The target is the archaeal 50S ribosomal protein L14e: MFKPGLICRKTAGQEKGRVCIVLDVKDNLATIDGYVRKRKCNIGHLEPLASVELPNGASHEDILVLLEASGFKNGGIDKKKKAMKERWKKKSKAR

The starting binder is a nanobody: EVQLVESGGGLVQAGGSLRLSCVASGITIESNVLAWYRQPPGNERDWVATIYGEILAYADSVKGRFTVSRDNAKNTLYLQMNSLEPEDTATYYCWDYYNDIWGQGTLVTVSS

Predicted structure:
């Protein structure tokens, strides 16, 4: 059942195959974010994969970190992924 | 230097419970991204659960049976495993995402 906190894969459109998290559901539309542009998406175009307890106000960057740490890969943005990981390594050491 | 040390594994009968611990040094677990993975005998390492601040994620296979938590004062990550099944038999690893550091693992064997 589609509800906030569901990790899904897009099954249609230009971002087909990319993993995202459902942030909210109203009627047949889910607000999604992740390896996709933050937007509303028809739930019929989403395949559930896992679940997450996500607090309100989680940023796009928090969502990307969560997806990568949980073994979900971005099939289309490897260069950005490497750059973000290098920035996160520096951030972790500084703390 | 960053180190993760898992403990709490052992032999348990199906339906039983275990709590695994991962004691961290060289990092503060509160500000890090940590995960539990497991490697069943003869198989690939599988994701189990992730904790990132207040964000908690679980693989479907363990949802409702396993709970990840941490004790910031002890710098320790926990995995509470309930309703254990023989398919849960694996070496369980704690992983620090940012530093890409794994612990040595702790073996969990669930007998039927």
């Amino acid at each position: 059942m589609f509800k906030p906190g569901l990790i899904c894969r897009k099954t249609a459109g230009q971002e087909k195959g990319r993993v995202c998290i459902v942030l909210d559901v109203k009627d047949n539309l889910a607000t999604i974010d992740g390896y996709v542009r933050k937007r509303k998406c028809n739930i019929g175009h989403l395949e559930p994969l896992a679940s997450v307890e996500l607090p309100n106000g989680a940023s796009h960057e928090d969502i990307l970190v969560l997806l990568e740490a949980s073994g979900f890969k971005n099939g289309g943005i490897d260069k950005k992924k490497k750059a973000m990981k290098e920035r996160w390594k520096k951030k972790s050491k500084a703390r | 230097e960053v180190q993760l040390v898992e403990s709490g594994g052992g032999l348990v009968q199906a339906g039983g419970s275990l709590r695994l611990s991962c004691v961290a040094s060289g990092i503060t677990i509160e500000s890090n991204v940590l995960a539990w993975y497991r490697q069943p005998p003869g198989n690939e390492r599988d994701w189990v659960a992730t904790i990132y601040g207040e964000i908690l994620a679980y693989a479907d296979s363990v949802k409702g049976r396993f709970t990840v938590s941490r004790d910031n004062a002890k710098n320790t990550l926990y995995l509470q495993m309930n309703s254990l099944e023989p398919e849960d038999t694996a070496t369980y690893y704690c992983w620090d995402y940012y530093n890409d550091i794994w612990g040595q693992g702790t073996l969990v064997t669930v007998s039927s």

Residues are numbered sequentially along each chain, without antibody numbering. All structures and binding effects here come from computation; none has been measured at the bench.

The site includes a target helix bearing D62, V65, L66, E68, A69 and S70, a strand around S51 to E53, the loop after it, and a second helix bearing K85, W88 and S92. The binder's CDR2 pairs with the strand through the backbones of L56 and Y58, and sets T50, Y52 and I55 against the first helix. CDR3 reaches both helices, while V33 in CDR1 and framework residues Y37 and W47 also meet the first. Each step mutates the working design, the best so far.

## Step 1: Y97K

The short version for Y97K: worse predicted binding. The binder's Y97, in CDR3, lies across target V65, E68 and A69 and hydrogen-bonds to E68. Lysine could in principle pair with that glutamate, but the variant cannot be placed reliably on the target. The broad aromatic surface may matter more than a complementary charge. Y97 stays.

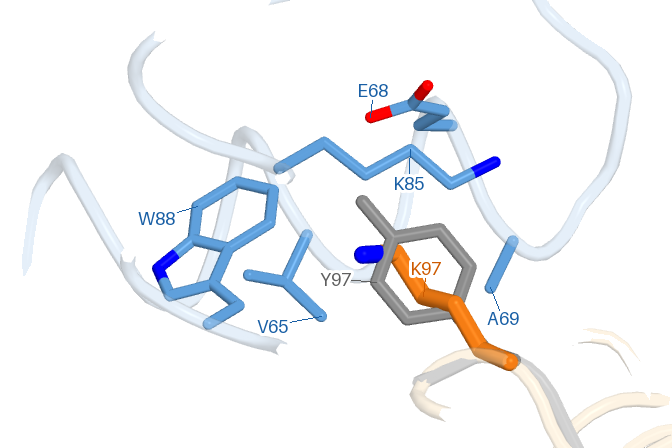
Y97K laid onto the earlier pose near target V65, E68 and A69, with the old side chain gray, the new one orange and target residues blue. These views use one predicted model apiece and draw its polar contacts as dashes; the description keeps to bonds found in a majority of the models.

## Step 2: L56Y and Y58D

Together, L56Y and Y58D are predicted to make little or no difference to binding. Both CDR2 positions keep their backbone hydrogen bonds, to target E53 and S51 respectively, and binder A57 gains contact with target L66. Main-chain pairing can survive very different side chains, which may explain the tolerance. Neither mutation is kept.

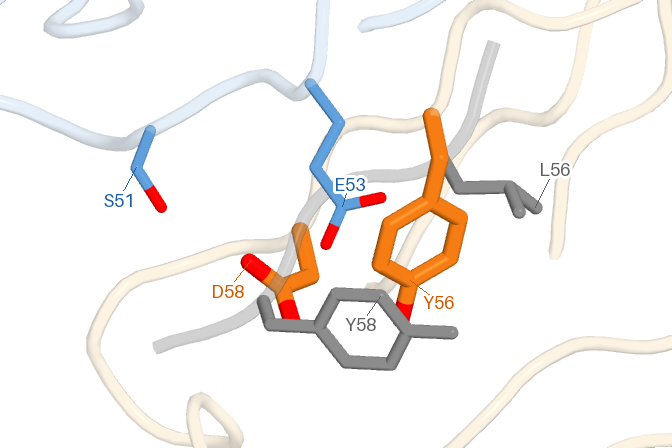
L56Y and Y58D beside target S51 and E53.

## Step 3: T50M and Y58A

Between the working design and the T50M/Y58A variant, the better predicted binder is the working design. Binder T50 touches target L66 and hydrogen-bonds to S70; methionine reaches L66 and A69 but has no hydroxyl for that bond. Alanine at binder position 58 loses the backbone bond to target S51, and binder Y37 loses its bond to target A69. Either mutation could be responsible, and both are dropped.

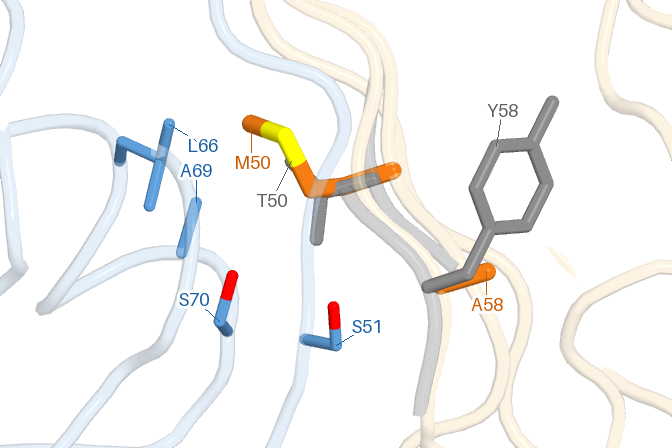
T50M and Y58A with target S51, L66, A69 and S70, the old binder laid onto the new pose.

## Step 4: G53K and Y98F

As a result of G53K and Y98F, predicted affinity is gained. Binder G53, in CDR2, has no lasting target contact, whereas lysine lies against target D62 and forms a salt bridge with it. In CDR3, phenylalanine keeps the tyrosine's contact with target S92 but loses W88. Binder E54 and A57 also pick up target P55 and L66. The salt bridge is an attractive explanation, though this step cannot separate the mutations. Both enter the working design.

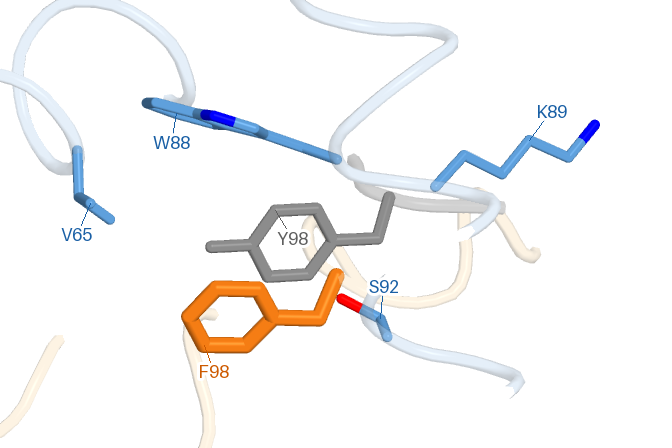
Y98F near target V65, W88, K89 and S92.

## Step 5: L56F

Flag on L56F: possibly no effect on predicted affinity. Like leucine, and like tyrosine earlier, phenylalanine rests against target E53 and preserves the backbone bond to it. An aromatic ring seems to fit here without adding anything, so L56 stays.

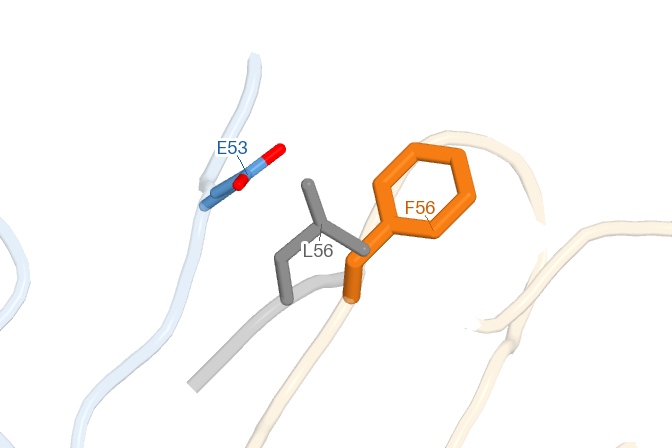
L56F beside target E53.

## Step 6: V33I

The short version for V33I: binding is predicted to weaken. Valine and isoleucine at this CDR1 position both touch target V65, so the contacts do not explain the loss. The extra carbon may crowd a spot close to the helix. The mutation is dropped.

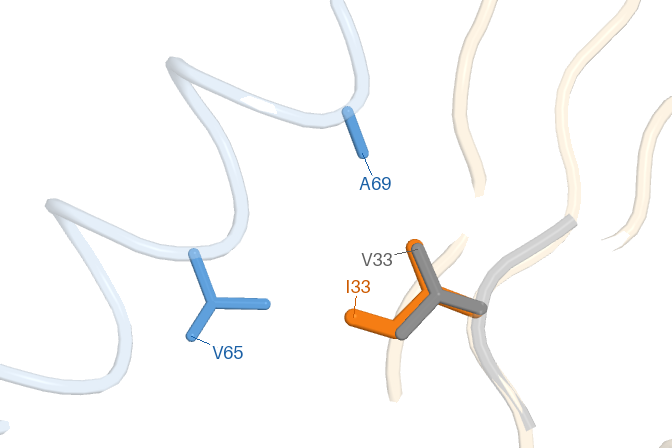
V33I near target V65 and A69, the old binder laid onto the new pose.

## Step 7: Y58H

Y58H is expected to impair binding. Histidine keeps the backbone bond to target S51, but binder E54 and A57 lose their contacts with target P55 and L66, suggesting a shift in how CDR2 sits. Aspartate was tolerated here alongside L56Y, in an earlier design, so no simple need for tyrosine follows. Y58 stays.

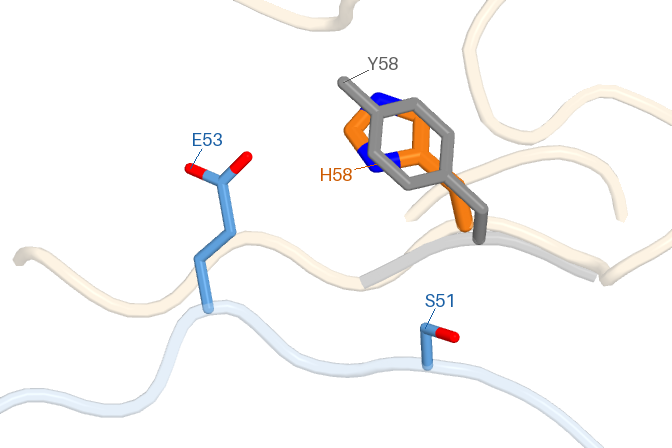
Y58H beside target S51 and E53.

## Step 8: F98S

Between the working design and the F98S variant, neither is predicted to bind better. Serine gives up the phenylalanine's contact with target S92, finds no lasting replacement, and the pose shifts. The ring therefore appears dispensable, which indirectly points to G53K as the source of the gain in step 4. F98 is retained.

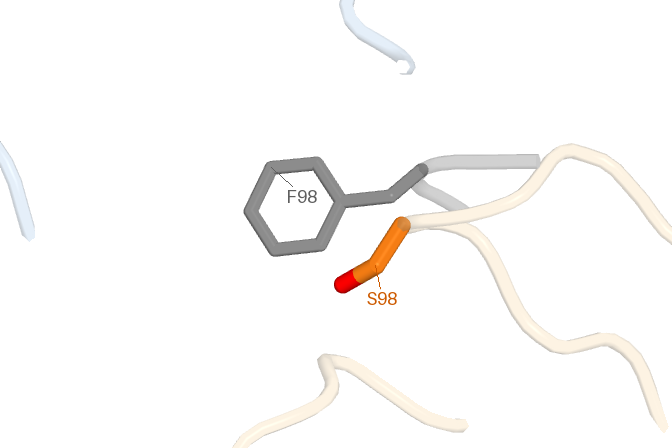
F98S, the old binder laid onto the new pose, with no target residue near enough to draw.

## Step 9: Y97I and D100W

With Y97I and D100W, a great deal of predicted affinity is lost. Binder Y97 covers target V65, E68 and A69, while D100, also in CDR3, only grazes K85. The variant has no dependable pose, so its contacts cannot be read. Losing the tyrosine fits step 1, but the bulky tryptophan may also interfere. Both are discarded.

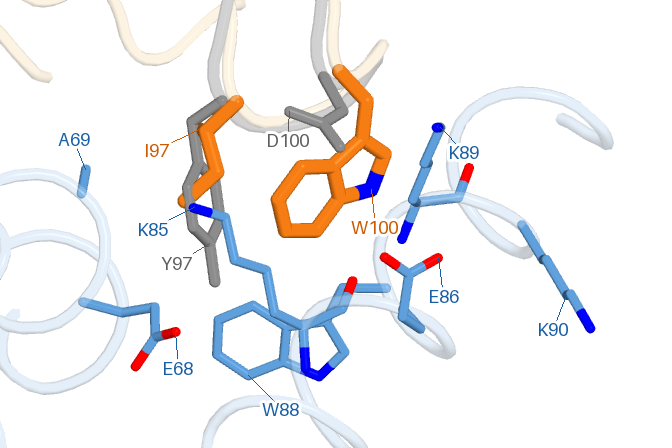
Y97I and D100W laid onto the earlier pose near target E68, A69, K85 and W88.

## Step 10: T50A

Flag on T50A: a possible large loss of affinity in the prediction. Alanine removes both the hydroxyl that bonds to target S70 and the methyl group that can nestle against L66, and no trustworthy pose emerges. This lone mutation suggests that the small threonine is an anchor. T50 stays.

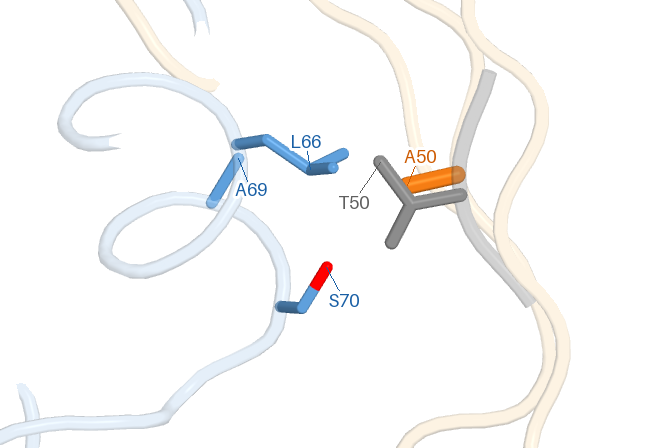
T50A near target L66, A69 and S70.

## Step 11: I55T and D100Y

The short version for I55T with D100Y: much worse predicted binding. Binder I55 sits among target L54, P55 and L66. Threonine trades L54 for V52 and bonds to the target's E53 backbone, while the new tyrosine bonds to target K85. Meanwhile binder T50 moves off L66 toward A69, and K53 loses close packing with target D62. New hydrogen bonds apparently fail to pay for disturbed packing, though the blame cannot be divided. Neither mutation is kept.

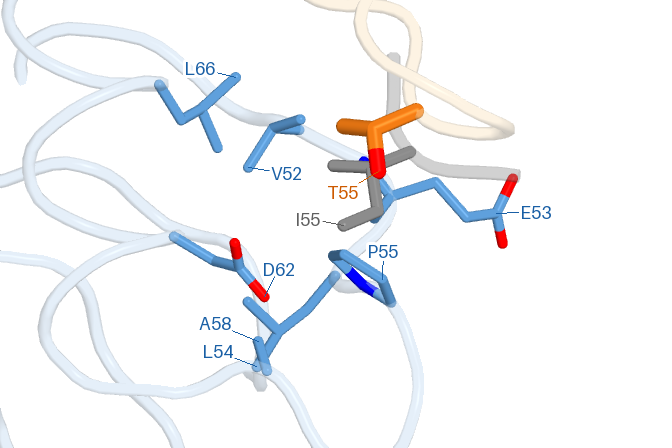
I55T among target V52, E53, L54, P55 and L66.

## Step 12: T50I and Y58L

T50I with Y58L is predicted to impair binding severely. Isoleucine touches target L66 and A69 but cannot hydrogen-bond to S70, and leucine loses the backbone bond to target S51. Binder W47 also comes away from target A50 and F72. The pair is dropped. Although position 58 confounds this result, methionine, alanine and isoleucine at binder position 50 all lack the hydroxyl and all appear in poorer designs.

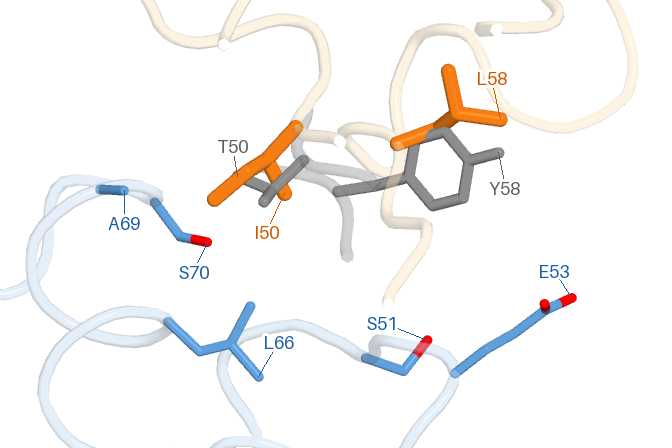
T50I and Y58L with target S51, L66, A69 and S70.

## Step 13: I55K

Between the working design and the I55K variant, the better predicted binder is the working design, by far. Lysine keeps target P55 and L66, leaves L54, and reaches A58 and D62, forming a salt bridge with the latter. Binder K53 loses its packing against D62, and binder T50 and A57 both lose L66. The charge plausibly suits this greasy patch poorly and competes with K53 for the same aspartate. The mutation is discarded.

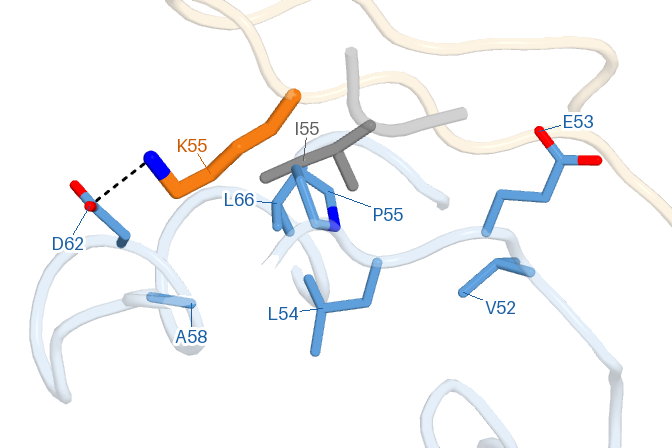
I55K among target L54, P55, A58, D62 and L66.

## Step 14: A35P

As a result of A35P, affinity is expected to be lost. Alanine in CDR1 only brushes target A69. Proline makes fuller contact, but binder A57 loses target L66 and binder K63 loses target S51. Proline restricts the backbone and removes an amide hydrogen, so it may distort the binder's surface. A35 stays.

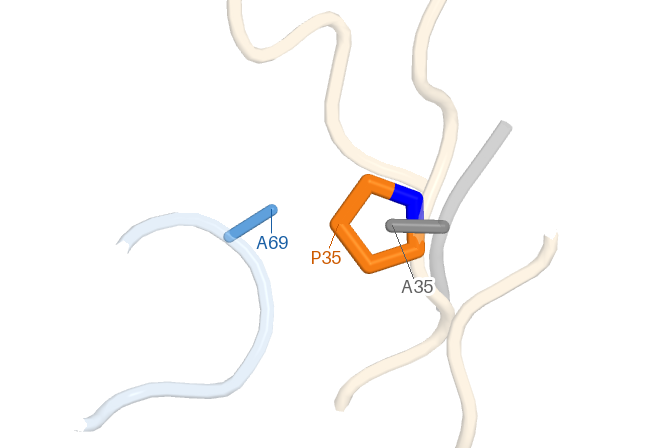
A35P beside target A69.

## Step 15: I55M

Flag on I55M: a possible gain in predicted affinity. Methionine keeps the isoleucine's contacts with target L54, P55 and L66 and extends to V52 and D62; binder F98 also picks up target M84. Long and flexible like lysine but uncharged, and less polar than threonine, methionine seems to fill this patch better. It joins the working design.

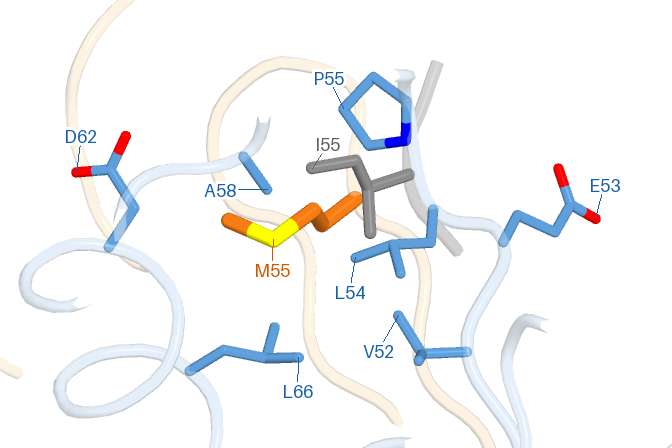
I55M among target V52, L54, P55, D62 and L66.

## Step 16: A57L and Y97R

The short version for A57L with Y97R: far worse modelled binding. Leucine in CDR2 adds target I7 to the alanine's contacts with V52 and L66. Arginine forms a salt bridge with target E68 and keeps V65, but gives up the tyrosine's contacts with A69 and K85. Binder T50 loses L66, and CDR1 loses target W88 and S92. The result fits a preference for tyrosine at 97, although crowding by leucine could contribute. Both are dropped.

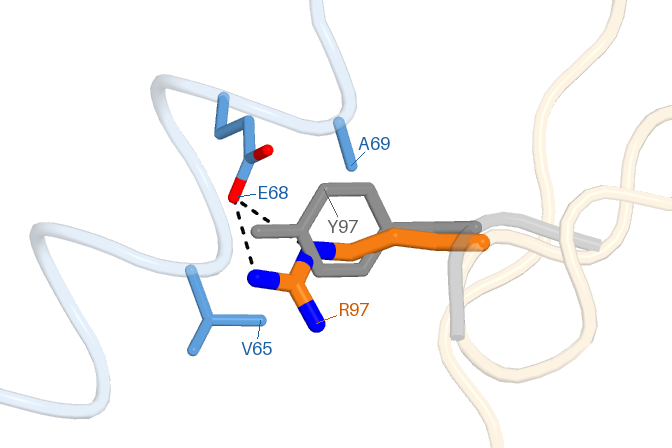
Y97R near target V65, E68 and A69, the old binder laid onto the new pose.

## Step 17: V33A

V33A is predicted to improve binding. Valine presses against target V65, whereas alanine only skims V65 and A69. Binder S31 and F98 also lose target W88 and M84, respectively, so added contact does not explain the gain. Since the larger isoleucine fares worse, a small side chain may let the binder settle more comfortably against the helix. The mutation is kept.

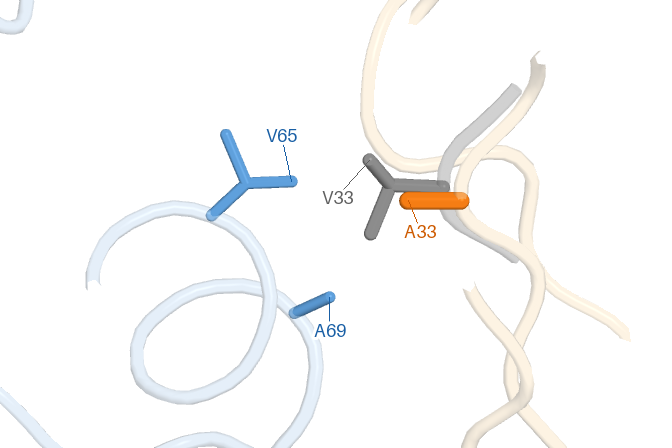
V33A near target V65 and A69.

## What this target wants

The best design carries V33A, G53K, I55M and Y98F. It has a confidently modelled interface and is predicted to bind far better than the start.

Its sequence is: EVQLVESGGGLVQAGGSLRLSCVASGITIESNALAWYRQPPGNERDWVATIYKEMLAYADSVKGRFTVSRDNAKNTLYLQMNSLEPEDTATYYCWDYFNDIWGQGTLVTVSS

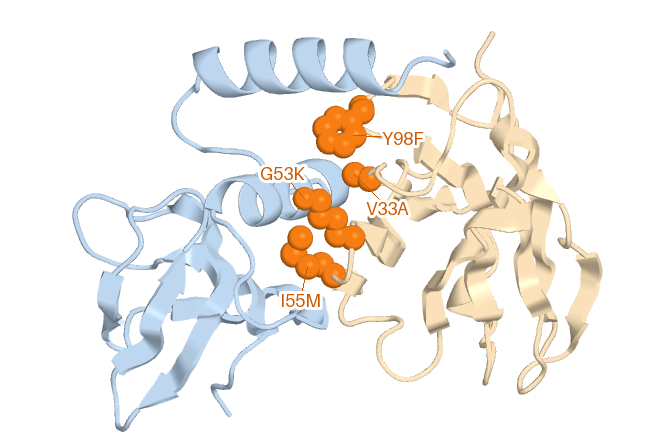
The final complex, with the target pale blue, the binder pale orange and side chains that differ from the start as orange spheres.

The predictions favor a binder that grips the target helix from D62 to S70 while pairing with the neighboring strand. On the binder, they favor threonine at 50 for target L66 and S70, tyrosine at 97 across V65, E68 and A69, and a flexible, nonpolar side chain at 55 for L54, P55 and L66. Lysine at 53 appears to suit target D62, though it was never introduced alone, and position 33 does best small. Binder Y37, W47, Y52 and W95 also line the interface but remain untested.

Binder positions 56 and 58 supply the backbone pairing, with 56 accepting aromatic rings and 58 less predictable. Position 98 seems forgiving. The predictions disfavor replacing T50 or Y97, a charge at 55, extra bulk at 33, proline at 35 and histidine at 58. They also caution against valuing a new hydrogen bond or salt bridge when it comes at the cost of packing around target L66.